The target is a glutaminase from Microbacteriaceae, or possibly one domain of it. Its site combines helices, strands and loops, with aromatic and aliphatic side chains set among charged ones.

The target sequence is: MEDAVRRAQTLLDHAAARLRAAGVRDEALGEYVEPRAVLGIRREPTIRSLGRVWRVGALLLGSSSETAGGVWATGQITRVTDPGRQQFVSVSAEVRRAYRAAAAKGHFAAGDTVNHGAVPIPLDDSLVGADGVLAVVDGEPVVRWSPTSGTAVPLEDYLRDRVALLVDPPIGATD

The starting design, a 79-residue minibinder, is: SRARLRELKKKLVFAEFMLDEYERMLRRLEEGEPDSADVSPFRYNPERGIRILRRRIERARKKIERLRRQIEEEERRLQ

Predicted complex (target, then binder):
């Protein structure tokens, strides 16, 4: 395993430890399951739980035993609510409604936020020269987040900034 | 030195990148898109998110100005 890949792993683990120590609220990680006819029986889409994550900008970091040490490129989020009333708004509104319906069929707490469509990122030598969100370029771990520029920034600086954004001060703290 | 100049330029690139990200996040919070992925950490308290982002944007702009002046000074020193 290349030295920069080990450094990336260490940086990600340290970020997760900071988020855990600060009690930052995590979110659900799920997989959208499209229906497959079985014995002629039509089934509705659902989102299957894969565990919990912290959303750290472009990256999701595993926060539960199922996801520990895992990293994903961020995908979409869906709030766990009833689907609501059917109203024509736009094609994207119809897709969002479908995801909400699928999340409601899942085993999530009401009001939870579900991350789905996330892409797992292997923390191995495939990061060297990768063209994705997390990569190693010129021996340095980097993040690419901007859809308009392709600018890569150091992973360490990115994580420091985004973790500070999440921990300063705690969101939603109540007695 | 040339090493210092390279370091200052890297810091400037990062600061400019983060400013653009904060401005995009702020715009999305102000536009009120529910379940926007960029702003999900602020979903429970969007007004707080707006305050945090405005503070971060102001600091980033000042840091960018400072870095640009330092880069110009270092370039003069190397001529």
């Amino acid at each position: 395993m290349e030295d920069a890949v080990r450094r990336a792993q260490t940086l990600l683990d340290h970020a997760a430890a900071r988020l855990r120590a600060a009690g930052v609220r995590d979110e659900a990680l799920g997989e959208y399951v499209e229906p497959r006819a079985v014995l002629g029986i039509r089934r509705e889409p659902t989102i299957r739980s894969l565990g919990r994550v912290w959303r750290v900008g472009a990256l999701l970091l595993g926060s539960s035993s199922e996801t520990a040490g895992g990293v994903w490129a961020t995908g979409q989020i869906t709030r766990v609510t009833d689907p609501g009333r059917q109203q024509f708004v736009s094609v994207s509104a119809e897709v969002r409604r479908a995801y909400r319906a699928a999340a409601a069929k899942g085993h999530f707490a009401a009001g939870d936020t579900v991350n789905h469509g996330a892409v797992p990122i292997p923390l191995d030598d495939s990061l060297v020269g990768a063209d994705g969100v997390l990569a190693v370029v010129d021996g340095e771990p980097v993040v690419r987040w901007s859809p308009t520029s392709g600018t890569a920034v150091p992973l360490e600086d990115y994580l420091r900034d985004r973790v500070a954004l999440l921990v300063d001060p705690p969101i939603g703290a109540t007695d | 030195s040339r090493a210092r100049l390279r370091e200052l330029k890297k810091k400037l690139v990062f600061a400019e990148f983060m400013l653009d990200e904060y401005e995009r996040m702020l715009r999305r919070l102000e536009e009120g898109e529910p379940d926007s992925a960029d702003v999900s950490p602020f979903r429970y308290n969007p007004e707080r998110g707006i305050r945090i982002l405005r503070r971060r944007i102001e600091r980033a702009r000042k840091k960018i100005e400072r870095l640009r002046r330092q880069i110009e000074e270092e370039e003069r020193r190397l001529q």

Every structure and binding outcome here is computed, with no affinity measurement behind it. Each mutant is made from the best design so far, called the incumbent, and compared with it.

At the start, the binder's first helix lies against target Trp145, Val153, Tyr158 and their neighbours. A binder loop runs past target Arg55 and Arg79, and the second helix faces target Asp161, Leu165 and Asp168.

After the replacement of binder arginine 56 to glutamate, how does the mutant compare with the incumbent? It is predicted to bind worse. Arg56, on the second helix, forms a salt bridge with target Asp161 and rests against Leu165. The mutant cannot be placed reliably on the target. Reversing the charge probably turns attraction to Asp161 into repulsion.

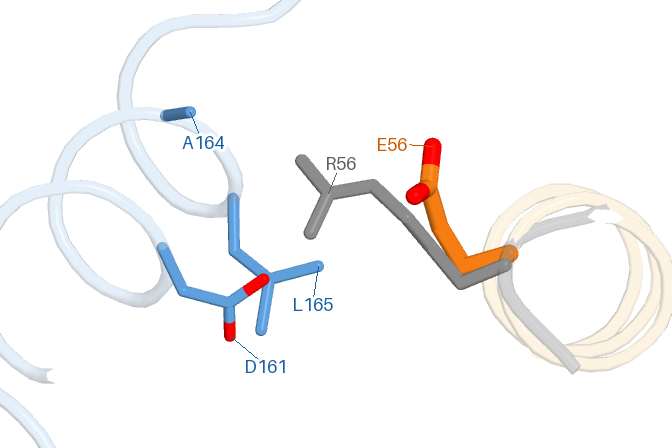
Arginine 56 to glutamate is overlaid on the earlier pose near Asp161 and Leu165, with the old side chain gray, the new one orange and target residues blue. Each close-up shows one of several predicted models, with close polar atoms joined by dashes; the text goes by what most predictions agree on, which may be fewer bonds.

Is the binder with phenylalanine 42 to tyrosine poorer than the incumbent? Yes, its predicted binding is weaker. Phe42, in the loop, makes a nonpolar contact with target Leu165, while the mutant has no dependable bound structure. The added hydroxyl may be hard to accommodate against a greasy surface.

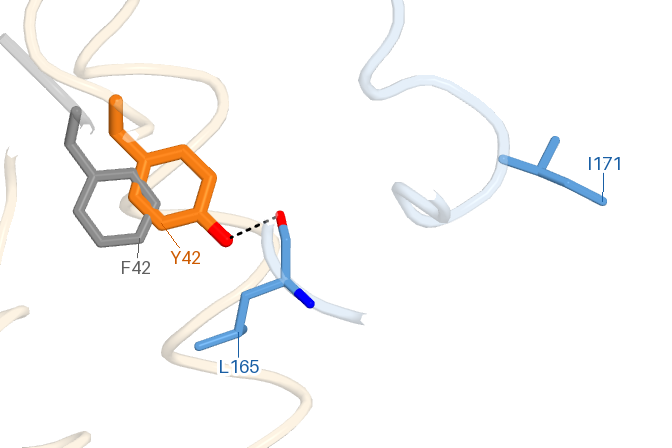
Phenylalanine 42 to tyrosine is shown with target Leu165 and Ile171.

Would binder glutamate 33 to glutamine be positive, negative or null for affinity? Most likely negative, by the prediction. This loop residue has no lasting contact with the target, yet the mutant's placement becomes uncertain. The contacts do not explain the loss.

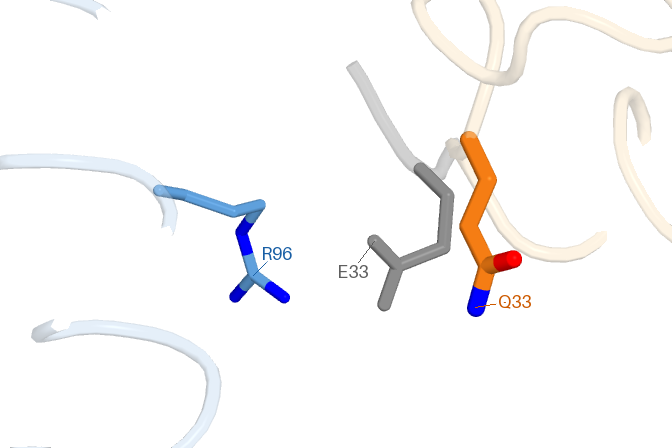
Glutamate 33 to glutamine is overlaid on the earlier pose near target Arg96.

With arginine 56 to leucine, how does the binder fare against the incumbent? Modelled binding is worse, and no trustworthy complex emerges. Leucine could in principle lie against target Leu165, but it cannot pair with Asp161. This suggests that nonpolar contact alone is not enough here.

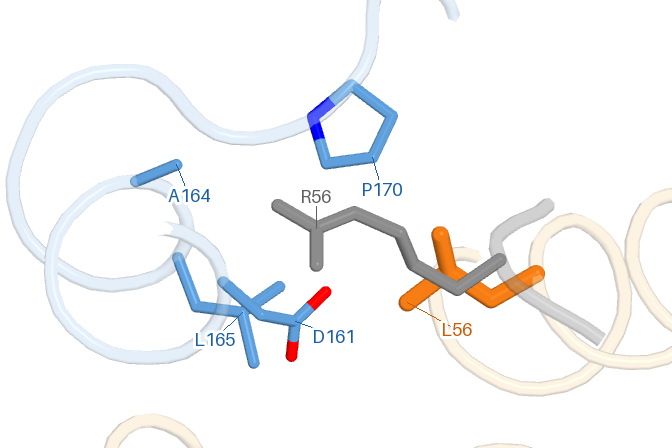
Arginine 56 to leucine is shown with target Asp161, Ala164, Leu165 and Pro170.

Does aspartate 38 to glutamine make a poorer binder than the incumbent? Yes, it is expected to be poorer. Asp38, in the binder's loop, only grazes target Trp145, and the mutant's position on the target is unresolved. So faint a contact does not account for the result, though the aspartate might help shape the loop.

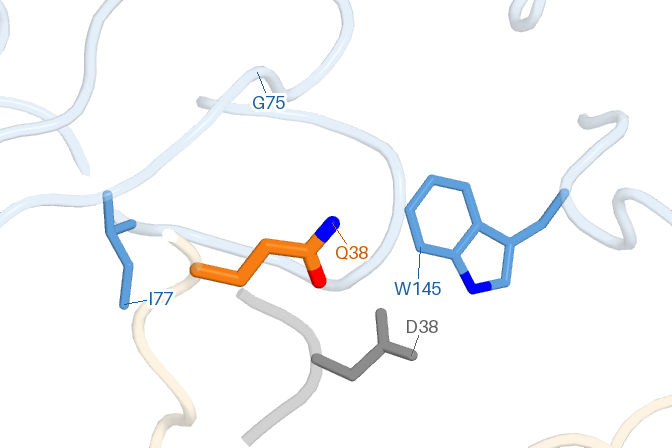
Aspartate 38 to glutamine is overlaid on the earlier pose by target Gly75, Ile77 and Trp145.

Is binder arginine 56 to tryptophan a gain, a loss or neutral for affinity? A large predicted loss. The salt bridge to target Asp161 is no longer possible, and the binding arrangement becomes unclear. Acidic, aliphatic and aromatic replacements all fall short here, which points to a need for positive charge. Tryptophan's bulk may add to the cost.

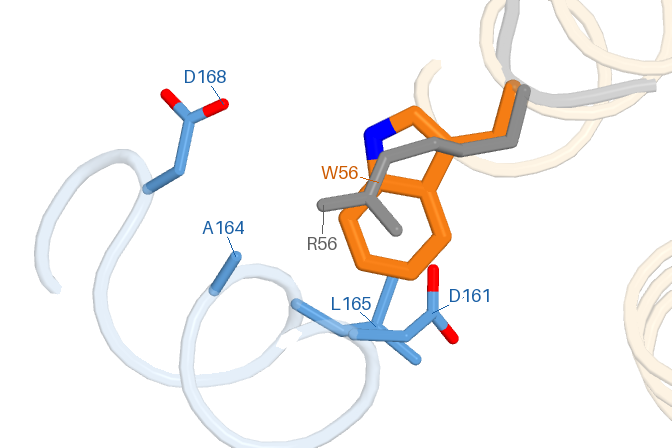
Arginine 56 to tryptophan is overlaid on the earlier pose among target Asp161, Leu165 and Asp168.

Following aspartate 35 to histidine, how does the binder compare with the incumbent? It binds less well in the model. Asp35, in the loop, brushes target Ile77 and Arg79, and the mutant yields no reliable placement. A negative charge may suit this arginine-bearing patch even without close contact.

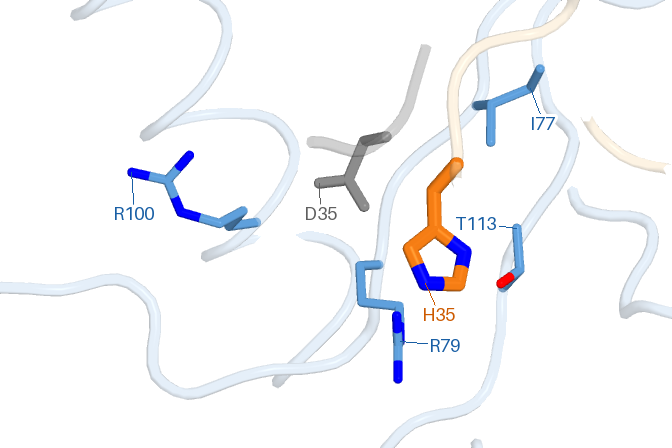
Aspartate 35 to histidine is shown with target Ile77, Arg79, Arg100 and Thr113.

Is the arginine 48 to tyrosine mutant a poorer binder than the incumbent? No, it is predicted to be about equivalent. Arg48, on the second helix, skims target Asp168, Pro170 and Ile171, whereas tyrosine settles against Pro170. Elsewhere, the backbone of binder Ala37 gains a hydrogen bond to target Arg55, and binder Glu21 loses one to target Trp145. These changes may cancel, and the starting design remains the incumbent.

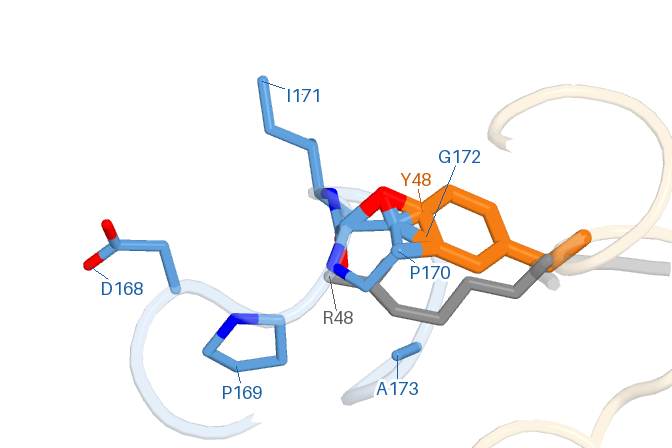
Arginine 48 to tyrosine is shown beside the target stretch from Asp168 to Ala173.

How does binder aspartate 35 to phenylalanine rate for affinity: positive, negative or null? Strongly negative, according to the calculation. The light contact with target Ile77 and Arg79 gives way to a complex that cannot be modelled with confidence. Like histidine, phenylalanine removes the charge and adds a ring, so either change could be responsible.

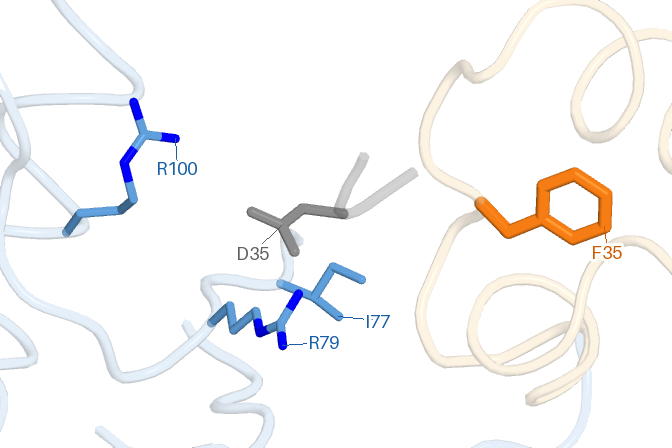
Aspartate 35 to phenylalanine is overlaid on the earlier pose near target Ile77, Arg79 and Arg100.

With isoleucine 52 to lysine, how does the binder measure up to the incumbent? It is predicted to bind far better. Ile52, on the second helix, hardly reaches target Leu165 and Asp168. Lysine lies along Leu165 and hydrogen-bonds to the backbone of both residues, while the backbone of binder Ala37 gains a hydrogen bond to target Arg55.

Lysine probably suits this spot because its long hydrocarbon stem can cover the leucine while its amino group reaches backbone carbonyls near the end of a target helix. This mutant becomes the incumbent, and Lys52 is carried forward.

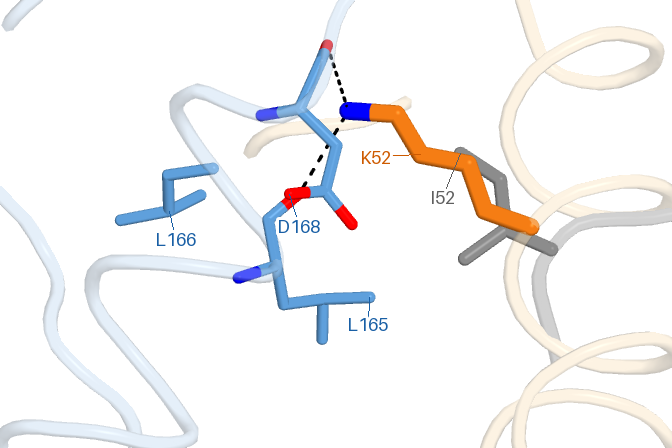
Isoleucine 52 to lysine is shown with target Leu165, Leu166 and Asp168.

Does phenylalanine 17 to glutamate give a poorer binder than the new incumbent? Yes, computed binding is poorer. Phe17, on the first helix, nestles against target Trp145, Thr151, Val153 and Tyr158. Glutamate still touches Trp145 and Thr151 and adds a hydrogen bond to Thr151, but loses Val153 and Tyr158. The new bond apparently cannot repay the lost hydrophobic contact.

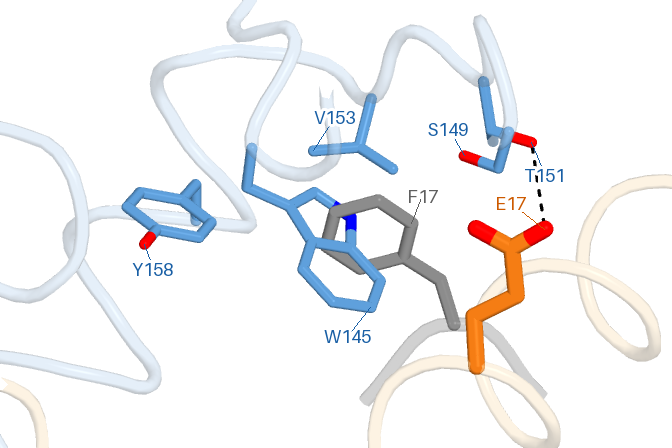
Phenylalanine 17 to glutamate is shown with target Trp145, Thr151, Val153 and Tyr158.

Would binder phenylalanine 17 to tyrosine help affinity, harm it or leave it unchanged? It most likely harms it, in the prediction. Tyrosine retains only the contact with target Trp145, and binder Lys52 loses its hydrogen bond to the backbone of target Asp168. Both replacements at position 17 give up Val153 and Tyr158, suggesting that this patch prefers a wholly nonpolar side chain.

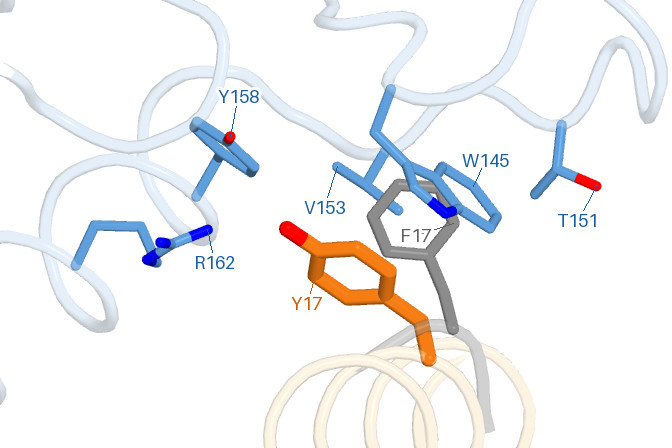
Phenylalanine 17 to tyrosine is shown with target Trp145, Val153, Tyr158 and Arg162.

After arginine 48 to phenylalanine, where does the binder stand against the incumbent? Its expected binding is worse. In the incumbent, Arg48 rests on target Pro170. Phenylalanine touches both Pro169 and Pro170, and binder Met25 gains contact with target Leu165, so the contacts leave the decline unexplained. Tyrosine was tested before Lys52 was present, which prevents a direct comparison of the rings.

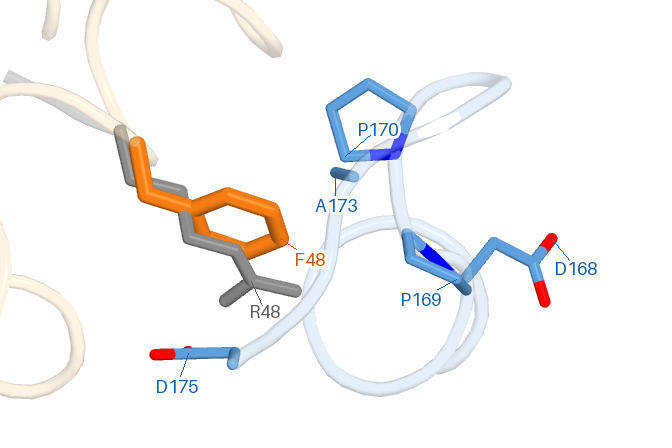
Arginine 48 to phenylalanine is shown with target Asp168, Pro169, Pro170 and Asp175.

Is the arginine 43 to tyrosine mutant a poorer binder than the incumbent? No, it is predicted to be a better one. Arg43, in the loop, hydrogen-bonds to the backbone of target Gly111 but presses against Arg79, bringing like charges together. Tyrosine gives up that bond and lies against Ile77 and Arg79, while binder Asp35 gains a salt bridge with target Arg100.

Relief of repulsion and a ring that suits both neighbours are plausible reasons for the gain. This mutant becomes the incumbent, carrying Tyr43 along with Lys52.

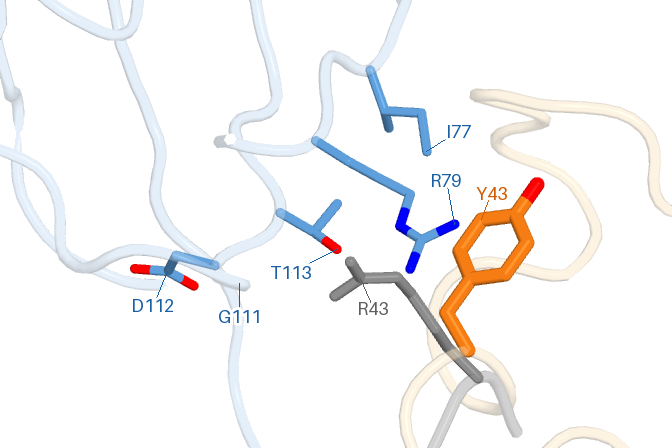
Arginine 43 to tyrosine is shown with target Ile77, Arg79, Gly111 and Thr113.

Is binder phenylalanine 14 to histidine positive, negative or null for affinity? The prediction is sharply negative. Phe14, on the first helix, sits against target Val153, Asp157 and Tyr158, and the mutant finds no convincing bound arrangement. Histidine's smaller, more polar ring is probably a poor substitute on this largely hydrophobic surface.

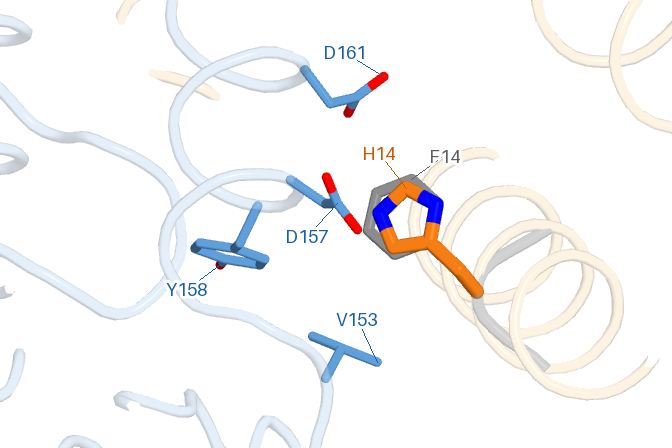
Phenylalanine 14 to histidine is overlaid on the earlier pose by target Val153, Asp157, Tyr158 and Asp161.

The best design overall combines isoleucine 52 to lysine with arginine 43 to tyrosine. It is predicted to bind far better than the starting design, and its interface is modelled with confidence.

Its sequence is: SRARLRELKKKLVFAEFMLDEYERMLRRLEEGEPDSADVSPFYYNPERGIRKLRRRIERARKKIERLRRQIEEEERRLQ

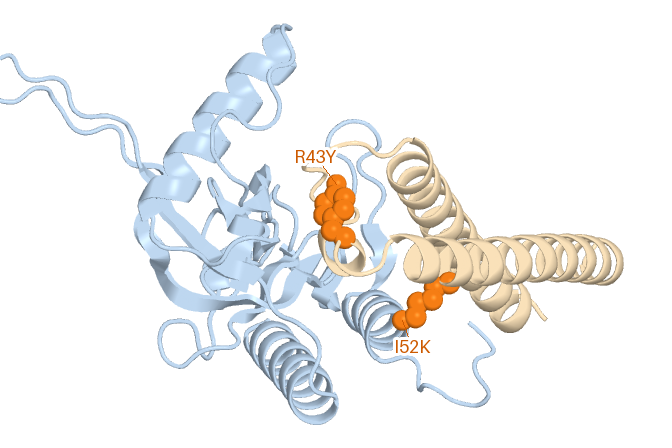
The whole final complex shows the target in pale blue, the binder in pale orange and the side chains that differ from the start as orange spheres.

The predictions favor nonpolar rings at binder positions 14 and 17, covering the target surface formed by Trp145, Val153 and Tyr158, and at position 42 against target Leu165. Beside that leucine they favor long, positive side chains: binder Lys52 reaching the target backbone, and binder Arg56 pairing with target Asp161 and, in the final model, Asp168.

In the loop, they favor tyrosine at position 43 against target Ile77 and Arg79, and aspartate at 35 near target Arg100. Binder Glu21, Tyr22 and Ser40 add polar contacts with target Arg162, Asp161 and Arg55 respectively, though their importance is untested.

The changes to avoid, on these predictions, are making the phenylalanine positions more polar, removing the positive charge at 56, putting a ring at 35 and placing a positive charge against target Arg79. Aromatic rings at 48 bring no predicted benefit, and binder Glu33 and Asp38 are best kept despite having little or no contact with the target.